Target, translation initiation factor IF-1 from the Patescibacteria group (possibly one domain of it): MSDQKQKEDGTIIDALPDTKFKVKLNDGREILAYLAGKMRINYIKVMIGDKVTLELSPDGTKGRIIFRK

Starting binder, a nanobody: QVQLQESGGGLVQAGGSLRLSCAASGGTVSDYAMGWFRQAPGKEREFVAASSRSGRSTYYADSVRGRFTISRDNAKNTVYLEMNSLKPEDTAVYYCAAENRDDDLLLEEDFAYFWGQGTQVTVSS

Backbone model:
Amino acid sequence: MSDQKQKEDGTIIDALPDTKFKVKLNDGREILAYLAGKMRINYIKVMIGDKVTLELSPDGTKGRIIFRK
Amino acid sequence: QVQLQESGGGLVQAGGSLRLSCAASGGTVSDYAMGWFRQAPGKEREFVAASSRSGRSTYYADSVRGRFTISRDNAKNTVYLEMNSLKPEDTAVYYCAAENRDDDLLLEEDFAYFWGQGTQVTVSS
């Protein structure tokens, strides 16, 4: 079995300096996230209110946004 | 689960060269974006070099570009860091890291799930 990256859905609730975001997950957690490299190279932007899918870091403390719904 | 083991570190004079190896077991390196990081005493870990799964994309920290080369040998299930023109400021513990990816993009440090235990490189004047 390969590693399984943990994915969660959430909503962007704040835009922070250095292109970081606060995201409220559907389970109620709020985490700091940034755009994953594949979104940045494709010039995909997000704003407060957007529904997004995140991958969580191994310790669950950070997210990278991989998809804007 | 892939396991990573670095080797090839040691003591070298400034201007010298070393090649580090990162041998993988329990997984196949061609499934992974790979990277090298280093940490000197009292400093934060810093990025050194990265290779996409295929090796078609590579990227280097400014401090090592032109001197260090990341490469792969899939037959040996091993990734290398060739270090030339070494300087005392290259002294650090060097770690290899892996992120399982389904695309050919470079690894992102906070999402690298697998890390080796490190190999010491010491560059003397």

The site on the target combined strand residues (Tyr34, Leu35, Glu55, Leu56, Gly63, Arg64), a helical patch (Gly37, Lys38, Arg40, Ile41), the N-terminal segment around Lys5, and a loop carrying Ser57, Pro58 and Lys62. The nanobody initially met this largely basic surface through its CDR3 loop. Numbering runs sequentially along each chain, not by an antibody scheme.

All structures and binding outcomes here were computed, and none was measured. Each variant made swaps in the template, the best binder up to that point, and was compared with it.

## Variant 1: position 99

The swap p.Glu99Trp replaced a CDR3 glutamate that formed salt bridges with target Lys5 and Arg64, close to the like-charged Glu55. Predicted binding was weaker, and no reliable pose emerged. A bulky, neutral indole probably could not replace an acid between basic side chains.

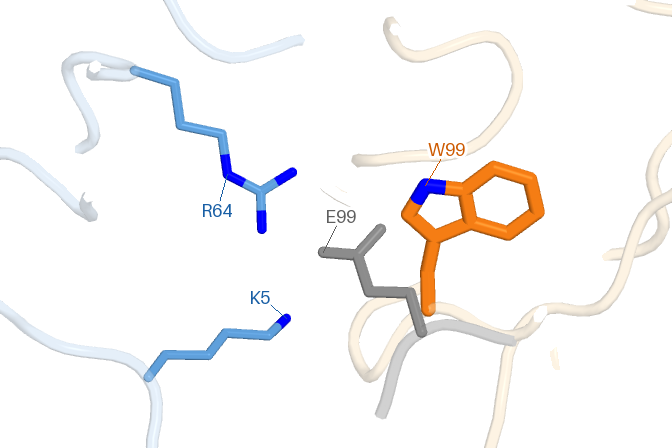
The swap p.Glu99Trp overlaid on the template's pose near target Lys5 and Arg64, with the old side chain gray, the new one orange and target residues blue. The close-ups each come from a single predicted structure, whose polar contacts are dashed; the discussion ignores those that don't recur across predictions.

## Variant 2: positions 105 and 113

This variant combined p.Leu105Asp and p.Tyr113Asn. Leu105 had rested against target Lys38 and Ile41, while Tyr113 lay on Lys5 and Pro58 and hydrogen-bonded to the Leu56 backbone. Predicted binding was essentially unchanged, and the template stayed.

Asp105 hydrogen-bonded to the target's Lys38 backbone, and Asn113 only grazed Lys5. Binder Arg101 gained a salt bridge to target Glu55, while binder Glu108 lost its bonds to Tyr34 and Arg64. Gains and losses may have cancelled.

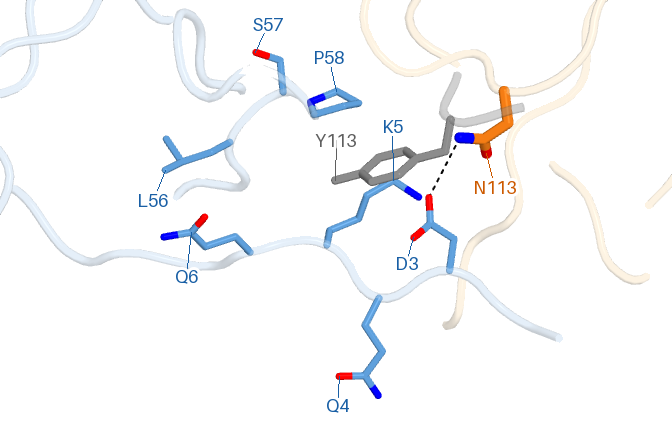
The swap p.Tyr113Asn near target Lys5, Leu56 and Pro58.

## Variant 3: positions 99, 111 and 114

Here p.Glu99Phe, p.Phe111Tyr and p.Phe114Leu came together. Glu99 had paired with target Lys5 and Arg64, Phe111 had nestled among Tyr34, Glu55, Leu56, Ser57, Gly63 and Arg64, and Phe114 had touched Asp3. The modelled interaction got weaker, with no dependable placement. Losing the acid might have sufficed, so the other swaps could not be judged.

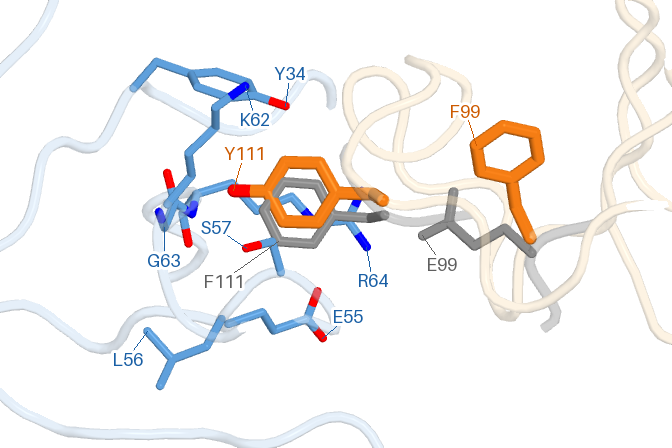
The swaps p.Phe111Tyr and p.Glu99Phe on the template's pose, near target Tyr34, Glu55 and Arg64.

## Variant 4: positions 105, 110 and 111

The swaps p.Leu105Met, p.Asp110Trp and p.Phe111Leu altered the leucine on the target's helix, the salt-bridge partner of target Lys62 and the ring beside target Tyr34. The variant was expected to be a weaker binder, and its pose was uncertain. Removing a charge pair and a broad aromatic contact together was a plausible cause.

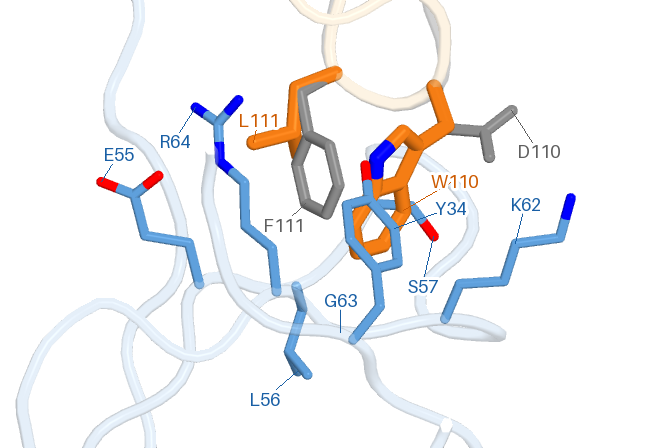
The swaps p.Phe111Leu and p.Asp110Trp on the template's pose, near target Tyr34, Lys62 and Arg64.

## Variant 5: positions 113 and 114

With p.Tyr113Val and p.Phe114Ala, the binder gave up rings that had touched target Lys5 and Pro58, and Asp3, respectively. The predicted effect was neutral, so neither was kept. Val113 now touched target Asp3, Ala114 made no lasting contact, and binder Asn100 gained a hydrogen bond to the Asp3 backbone. Both rings appeared dispensable.

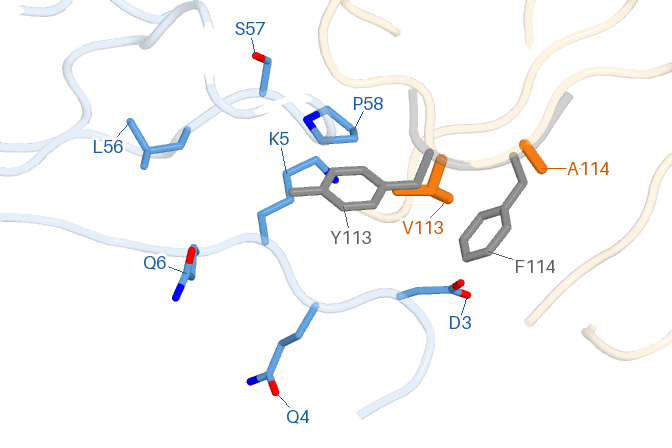
The swaps p.Tyr113Val and p.Phe114Ala near target Asp3, Lys5 and Pro58.

## Variant 6: positions 101, 111 and 113

This variant carried p.Arg101Tyr, p.Phe111Val and p.Tyr113Ile. Arg101 had sat near the like-charged target Arg64, Phe111 against the strands and Tyr113 on Lys5 and Pro58. Predicted binding weakened, leaving no credible pose. Since position 113 had tolerated valine, suspicion fell more on the other swaps.

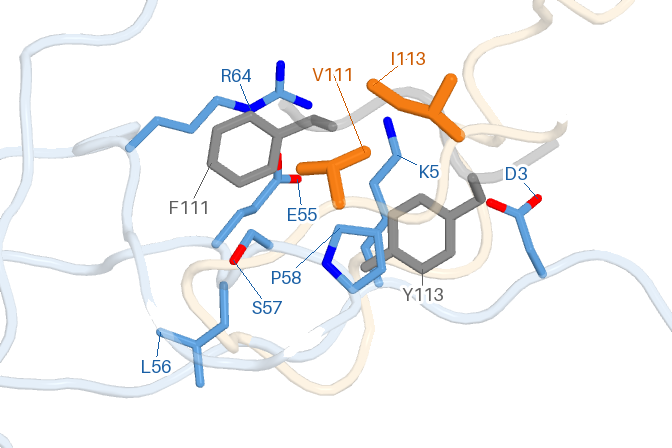
The swaps p.Phe111Val and p.Tyr113Ile on the template's pose, near target Leu56, Pro58 and Arg64.

## Variant 7: positions 101 and 111

The pair p.Arg101Ser and p.Phe111Val removed the positive charge near target Arg64 and the ring between Tyr34 and Leu56. The predicted effect was negative, and the binder found no settled position. Valine was probably too short to fill the ring's space, although neither swap was isolated.

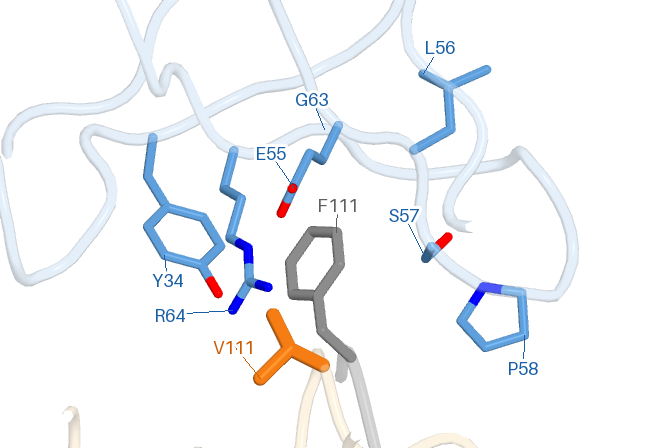
The swap p.Phe111Val on the template's pose, near target Tyr34, Leu56 and Arg64.

## Variant 8: positions 99 and 114

Next, p.Glu99Ser removed the partner of target Lys5 and Arg64, and p.Phe114Tyr added a hydroxyl to the ring on Asp3. The modelled interaction was weaker and its geometry unresolved. Small and large replacements for Glu99 had now fared alike, suggesting that its charge mattered more than its size.

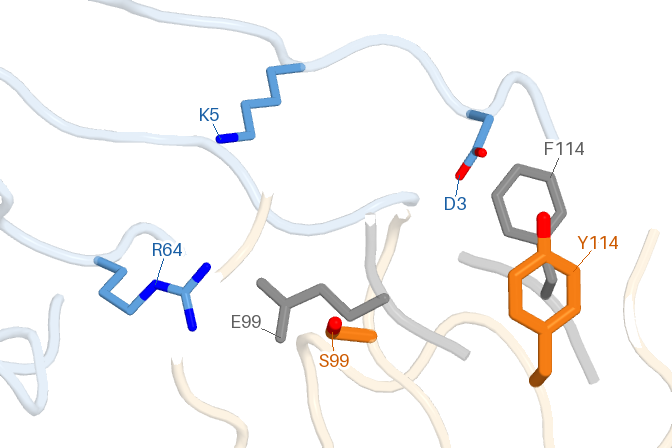
The swaps p.Glu99Ser and p.Phe114Tyr near target Asp3, Lys5 and Arg64.

## Variant 9: positions 108 and 113

Threonines entered through p.Glu108Thr and p.Tyr113Thr. Glu108 had hydrogen-bonded to target Tyr34 and the Gly37 backbone and paired with Arg64, while Tyr113 had covered Pro58. A weaker binder was expected, with no trustworthy pose. Given the tolerance at 113, the shorter reach at 108 was the likelier cause.

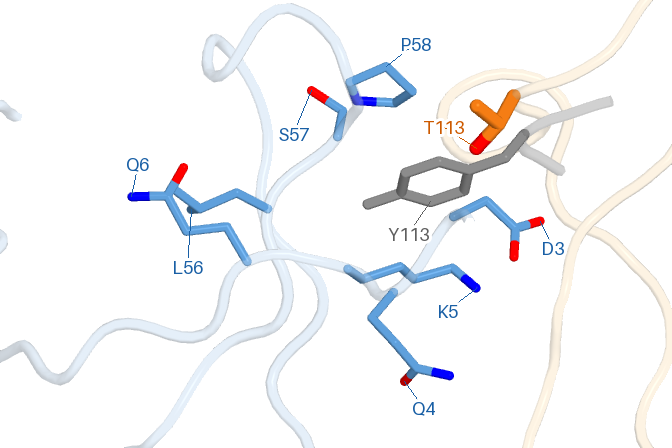
The swap p.Tyr113Thr near target Lys5, Leu56 and Pro58.

## Variant 10: position 105

On its own, p.Leu105Met changed the side chain lying on target Lys38 and Ile41. Predicted binding held level, and leucine stayed. Methionine, similarly hydrophobic, kept those contacts and added Gly37, so it was unlikely to explain variant 4.

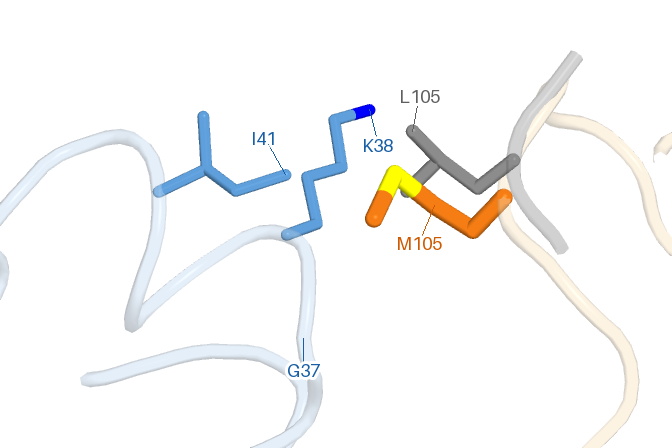
The swap p.Leu105Met near target Gly37, Lys38 and Ile41.

## Variant 11: positions 56, 59 and 108

The CDR2 swaps p.Arg56Gly and p.Tyr59Phe, at positions without steady target contact, joined p.Glu108Tyr, which replaced the acid bonded to target Tyr34, Gly37 and Arg64. Predicted binding was far stronger, and this became the template.

The pose shifted. Tyr108 lay against target Tyr34 and hydrogen-bonded to Arg40 and the Leu35 backbone. Phe59 settled on target Arg40 and Ile41, and binder Asp104 reached the Gly37 and Lys38 backbones, while Gly56 made no steady contact. The rings probably anchored the binder around the helix, but no swap could take sole credit.

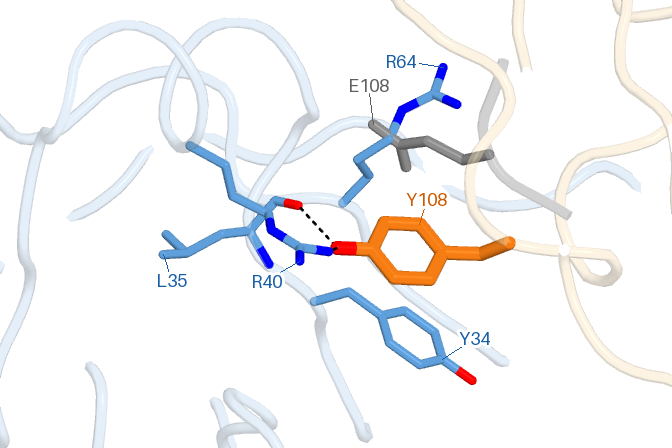
The swap p.Glu108Tyr near target Tyr34, Leu35, Arg40 and Arg64, with the earlier binder superposed.

## Variant 12: positions 59, 112 and 113

The swaps were p.Phe59Arg, p.Ala112Gly and p.Tyr113Phe. Phe59 had covered target Arg40 and Ile41, Ala112 had brushed Pro58, and Tyr113 had rested on it. The modelled interaction got much weaker and lacked a reliable pose. Arginine facing target Arg40 may have been repelled, and glycine may have loosened CDR3.

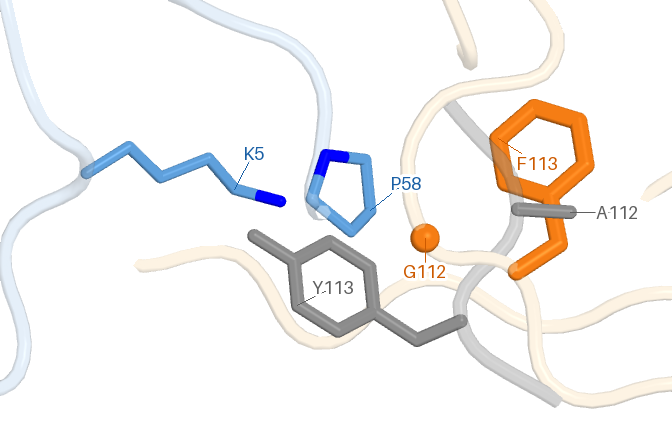
The swaps p.Ala112Gly and p.Tyr113Phe on the template's pose, near target Lys5 and Pro58.

## Variant 13: position 108

The single swap p.Tyr108Asp replaced the ring that engaged target Tyr34, Leu35 and Arg40. The predicted effect was strongly negative, with no convincing placement. Despite the basic surroundings, a short acid apparently could not match tyrosine's reach and packing surface.

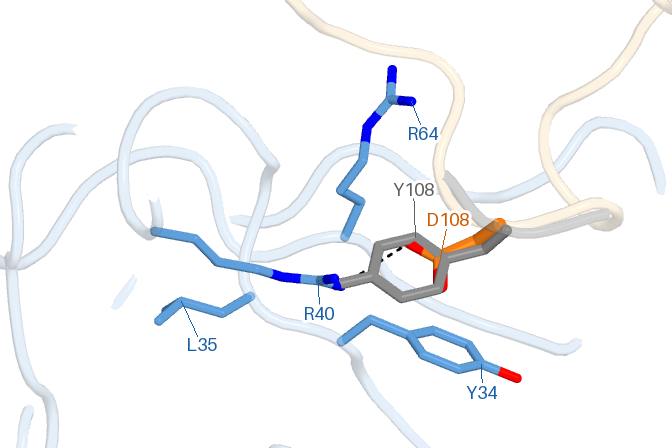
The swap p.Tyr108Asp near target Tyr34, Leu35, Arg40 and Arg64.

## Variant 14: position 111

With p.Phe111Gln, an amide replaced the ring enclosed by target Tyr34, Leu56, Ser57, Lys62, Gly63 and Arg64. Predicted binding was far weaker, and no pose could be trusted. This isolated swap suggested that the pocket needed a large, flat, nonpolar group, consistent with the earlier variants there.

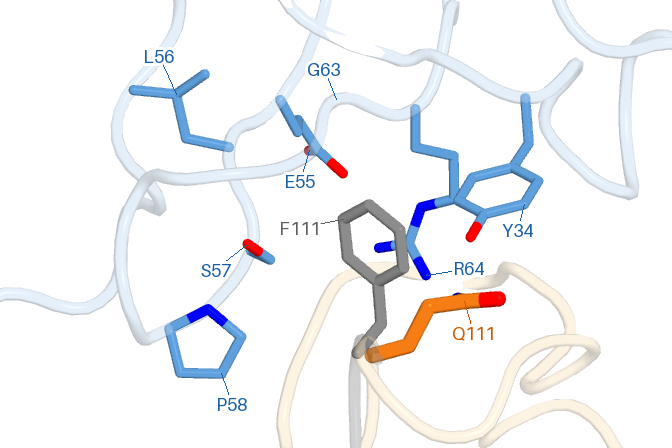
The swap p.Phe111Gln on the template's pose, near target Tyr34, Leu56 and Arg64.

## Variant 15: position 113

Now alone, p.Tyr113Asn shortened the side chain resting on target Pro58. The variant was expected to be a stronger binder and became the template. Asn113 only skimmed target Lys5 and Pro58, so the contacts did not explain the gain. Variant 2 had included this swap without benefit, but in another pose and with a second change.

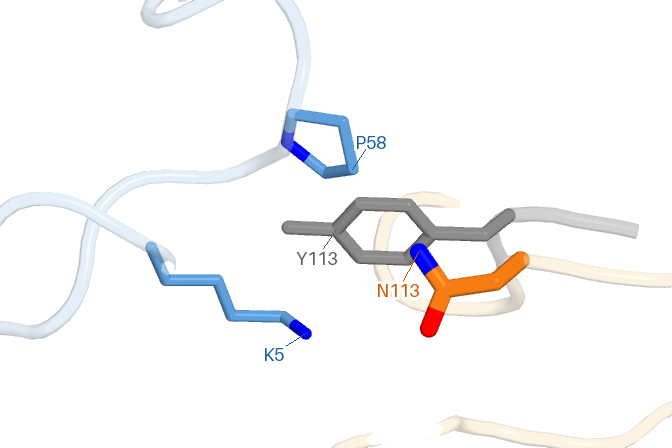
The swap p.Tyr113Asn near target Lys5 and Pro58.

## Variant 16: position 109

The swap p.Glu109Gln neutralized a CDR3 residue with no persistent target contact. The modelled interaction got stronger, and the swap was carried forward. Gln109 also stayed clear of the target, though binder Phe111 gained contact with target Lys62. The effect was presumably indirect, perhaps through less repulsion within the acidic loop.

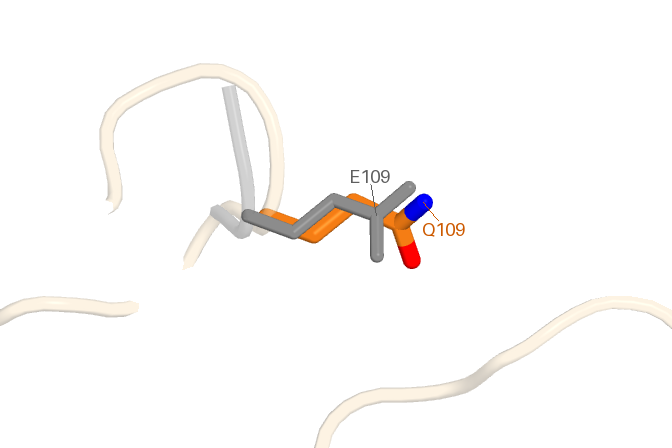
The swap p.Glu109Gln, with no target residue near enough to draw.

## Variant 17: positions 101 and 104

This variant paired p.Arg101Val with p.Asp104Glu. Arg101 had formed a salt bridge with target Glu55 but lay near Arg64, and Asp104 had touched Gly37 and hydrogen-bonded to the Lys38 backbone. The predicted effect was positive, and both swaps entered the template.

Val101 leaned on target Lys5. Glu104 hydrogen-bonded to the Gly37 and Lys38 backbones and reached Arg64, while binder Asp103 gained a salt bridge to Lys38. Less repulsion and a longer acid could both have helped.

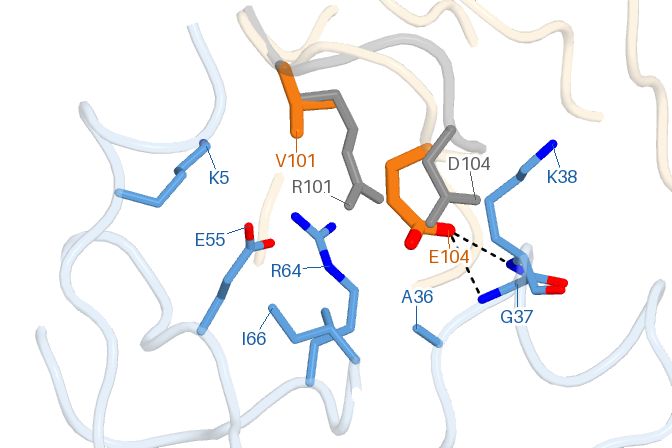
The swaps p.Asp104Glu and p.Arg101Val near target Lys5, Gly37, Lys38 and Arg64.

## Variant 18: positions 104, 108 and 110

Here p.Glu104Asp, p.Tyr108Gly and p.Asp110Glu were combined. Glu104 had held the target's helix backbone, Tyr108 had engaged Tyr34, Leu35 and Arg40, and Asp110 had bonded to Tyr34 and Lys62. A much weaker binder was expected.

Asp104 kept the hydrogen bond to target Gly37 but not to Lys38, Gly108 scarcely reached Tyr34, and Glu110 kept the Lys62 salt bridge but lost the Tyr34 bond. In light of variant 13, the missing ring was probably a major cause.

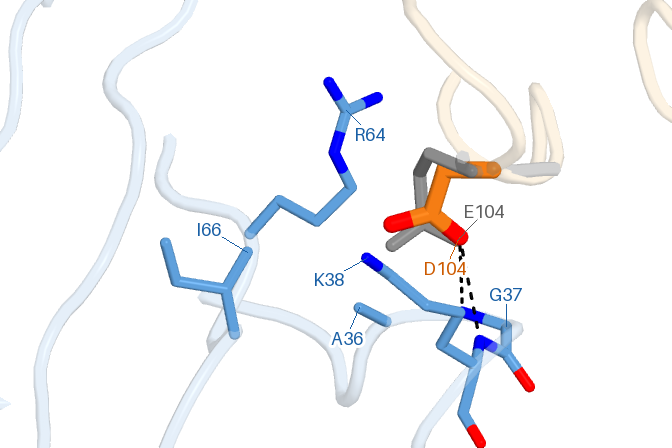
The swap p.Glu104Asp near target Gly37, Lys38 and Arg64.

## Variant 19: position 110

The swap p.Asp110Thr removed the carboxylate that hydrogen-bonded to target Tyr34 and paired with Lys62. Predicted binding became far weaker, without a well-defined pose. A neutral hydroxyl probably could not serve both partners.

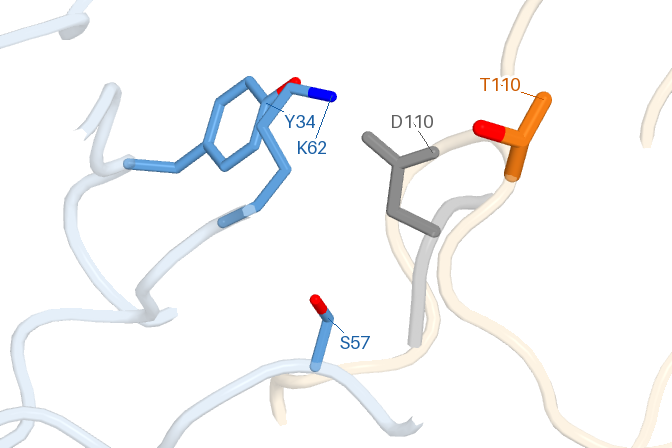
The swap p.Asp110Thr on the template's pose, near target Tyr34, Ser57 and Lys62.

## What the predictions favored

The best design was variant 17: QVQLQESGGGLVQAGGSLRLSCAASGGTVSDYAMGWFRQAPGKEREFVAASSRSGGSTFYADSVRGRFTISRDNAKNTVYLEMNSLKPEDTAVYYCAAENVDDELLLYQDFANFWGQGTQVTVSS

It carried p.Arg56Gly, p.Tyr59Phe, p.Arg101Val, p.Asp104Glu, p.Glu108Tyr, p.Glu109Gln and p.Tyr113Asn. Its interface was modelled with confidence, and its predicted binding was far stronger than that of the starting nanobody.

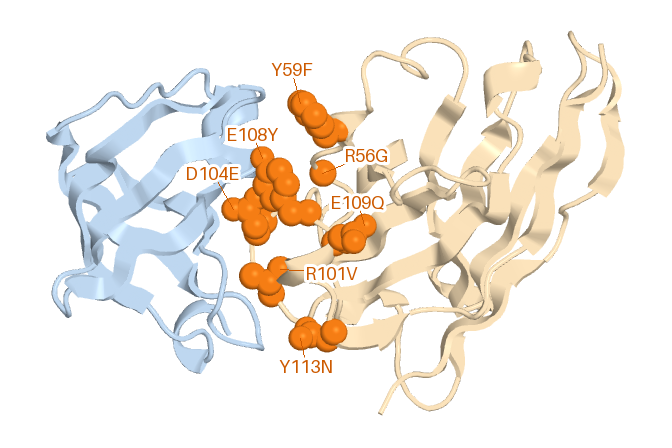
The final complex, with the target pale blue, the binder pale orange and side chains that differ from the start as orange spheres.

The predictions favored aromatic anchors supported by well-placed acids. Single swaps gave the clearest support to binder Phe111 in the pocket by target Tyr34, Leu56 and Arg64, to Tyr108 spanning Tyr34, Leu35 and Arg40, and to Asp110 linking Tyr34 and Lys62. Binder Glu99, paired with target Lys5 and Arg64, also resisted replacement.

Binder Phe59 on target Arg40 and Ile41, Glu104 at the helix backbone and a neutral Val101 were favored only within combinations. Positions 105, 113 and 114 were more forgiving, and small, polar Asn113 and neutral Gln109 suited the later pose.

The changes to avoid, according to the predictions, were shrinking the rings at 108 and 111, removing the acids at 99 and 110, and probably placing a positive charge opposite target Arg40. Even on this basic surface, negative charge appeared useful only where it could reach a partner.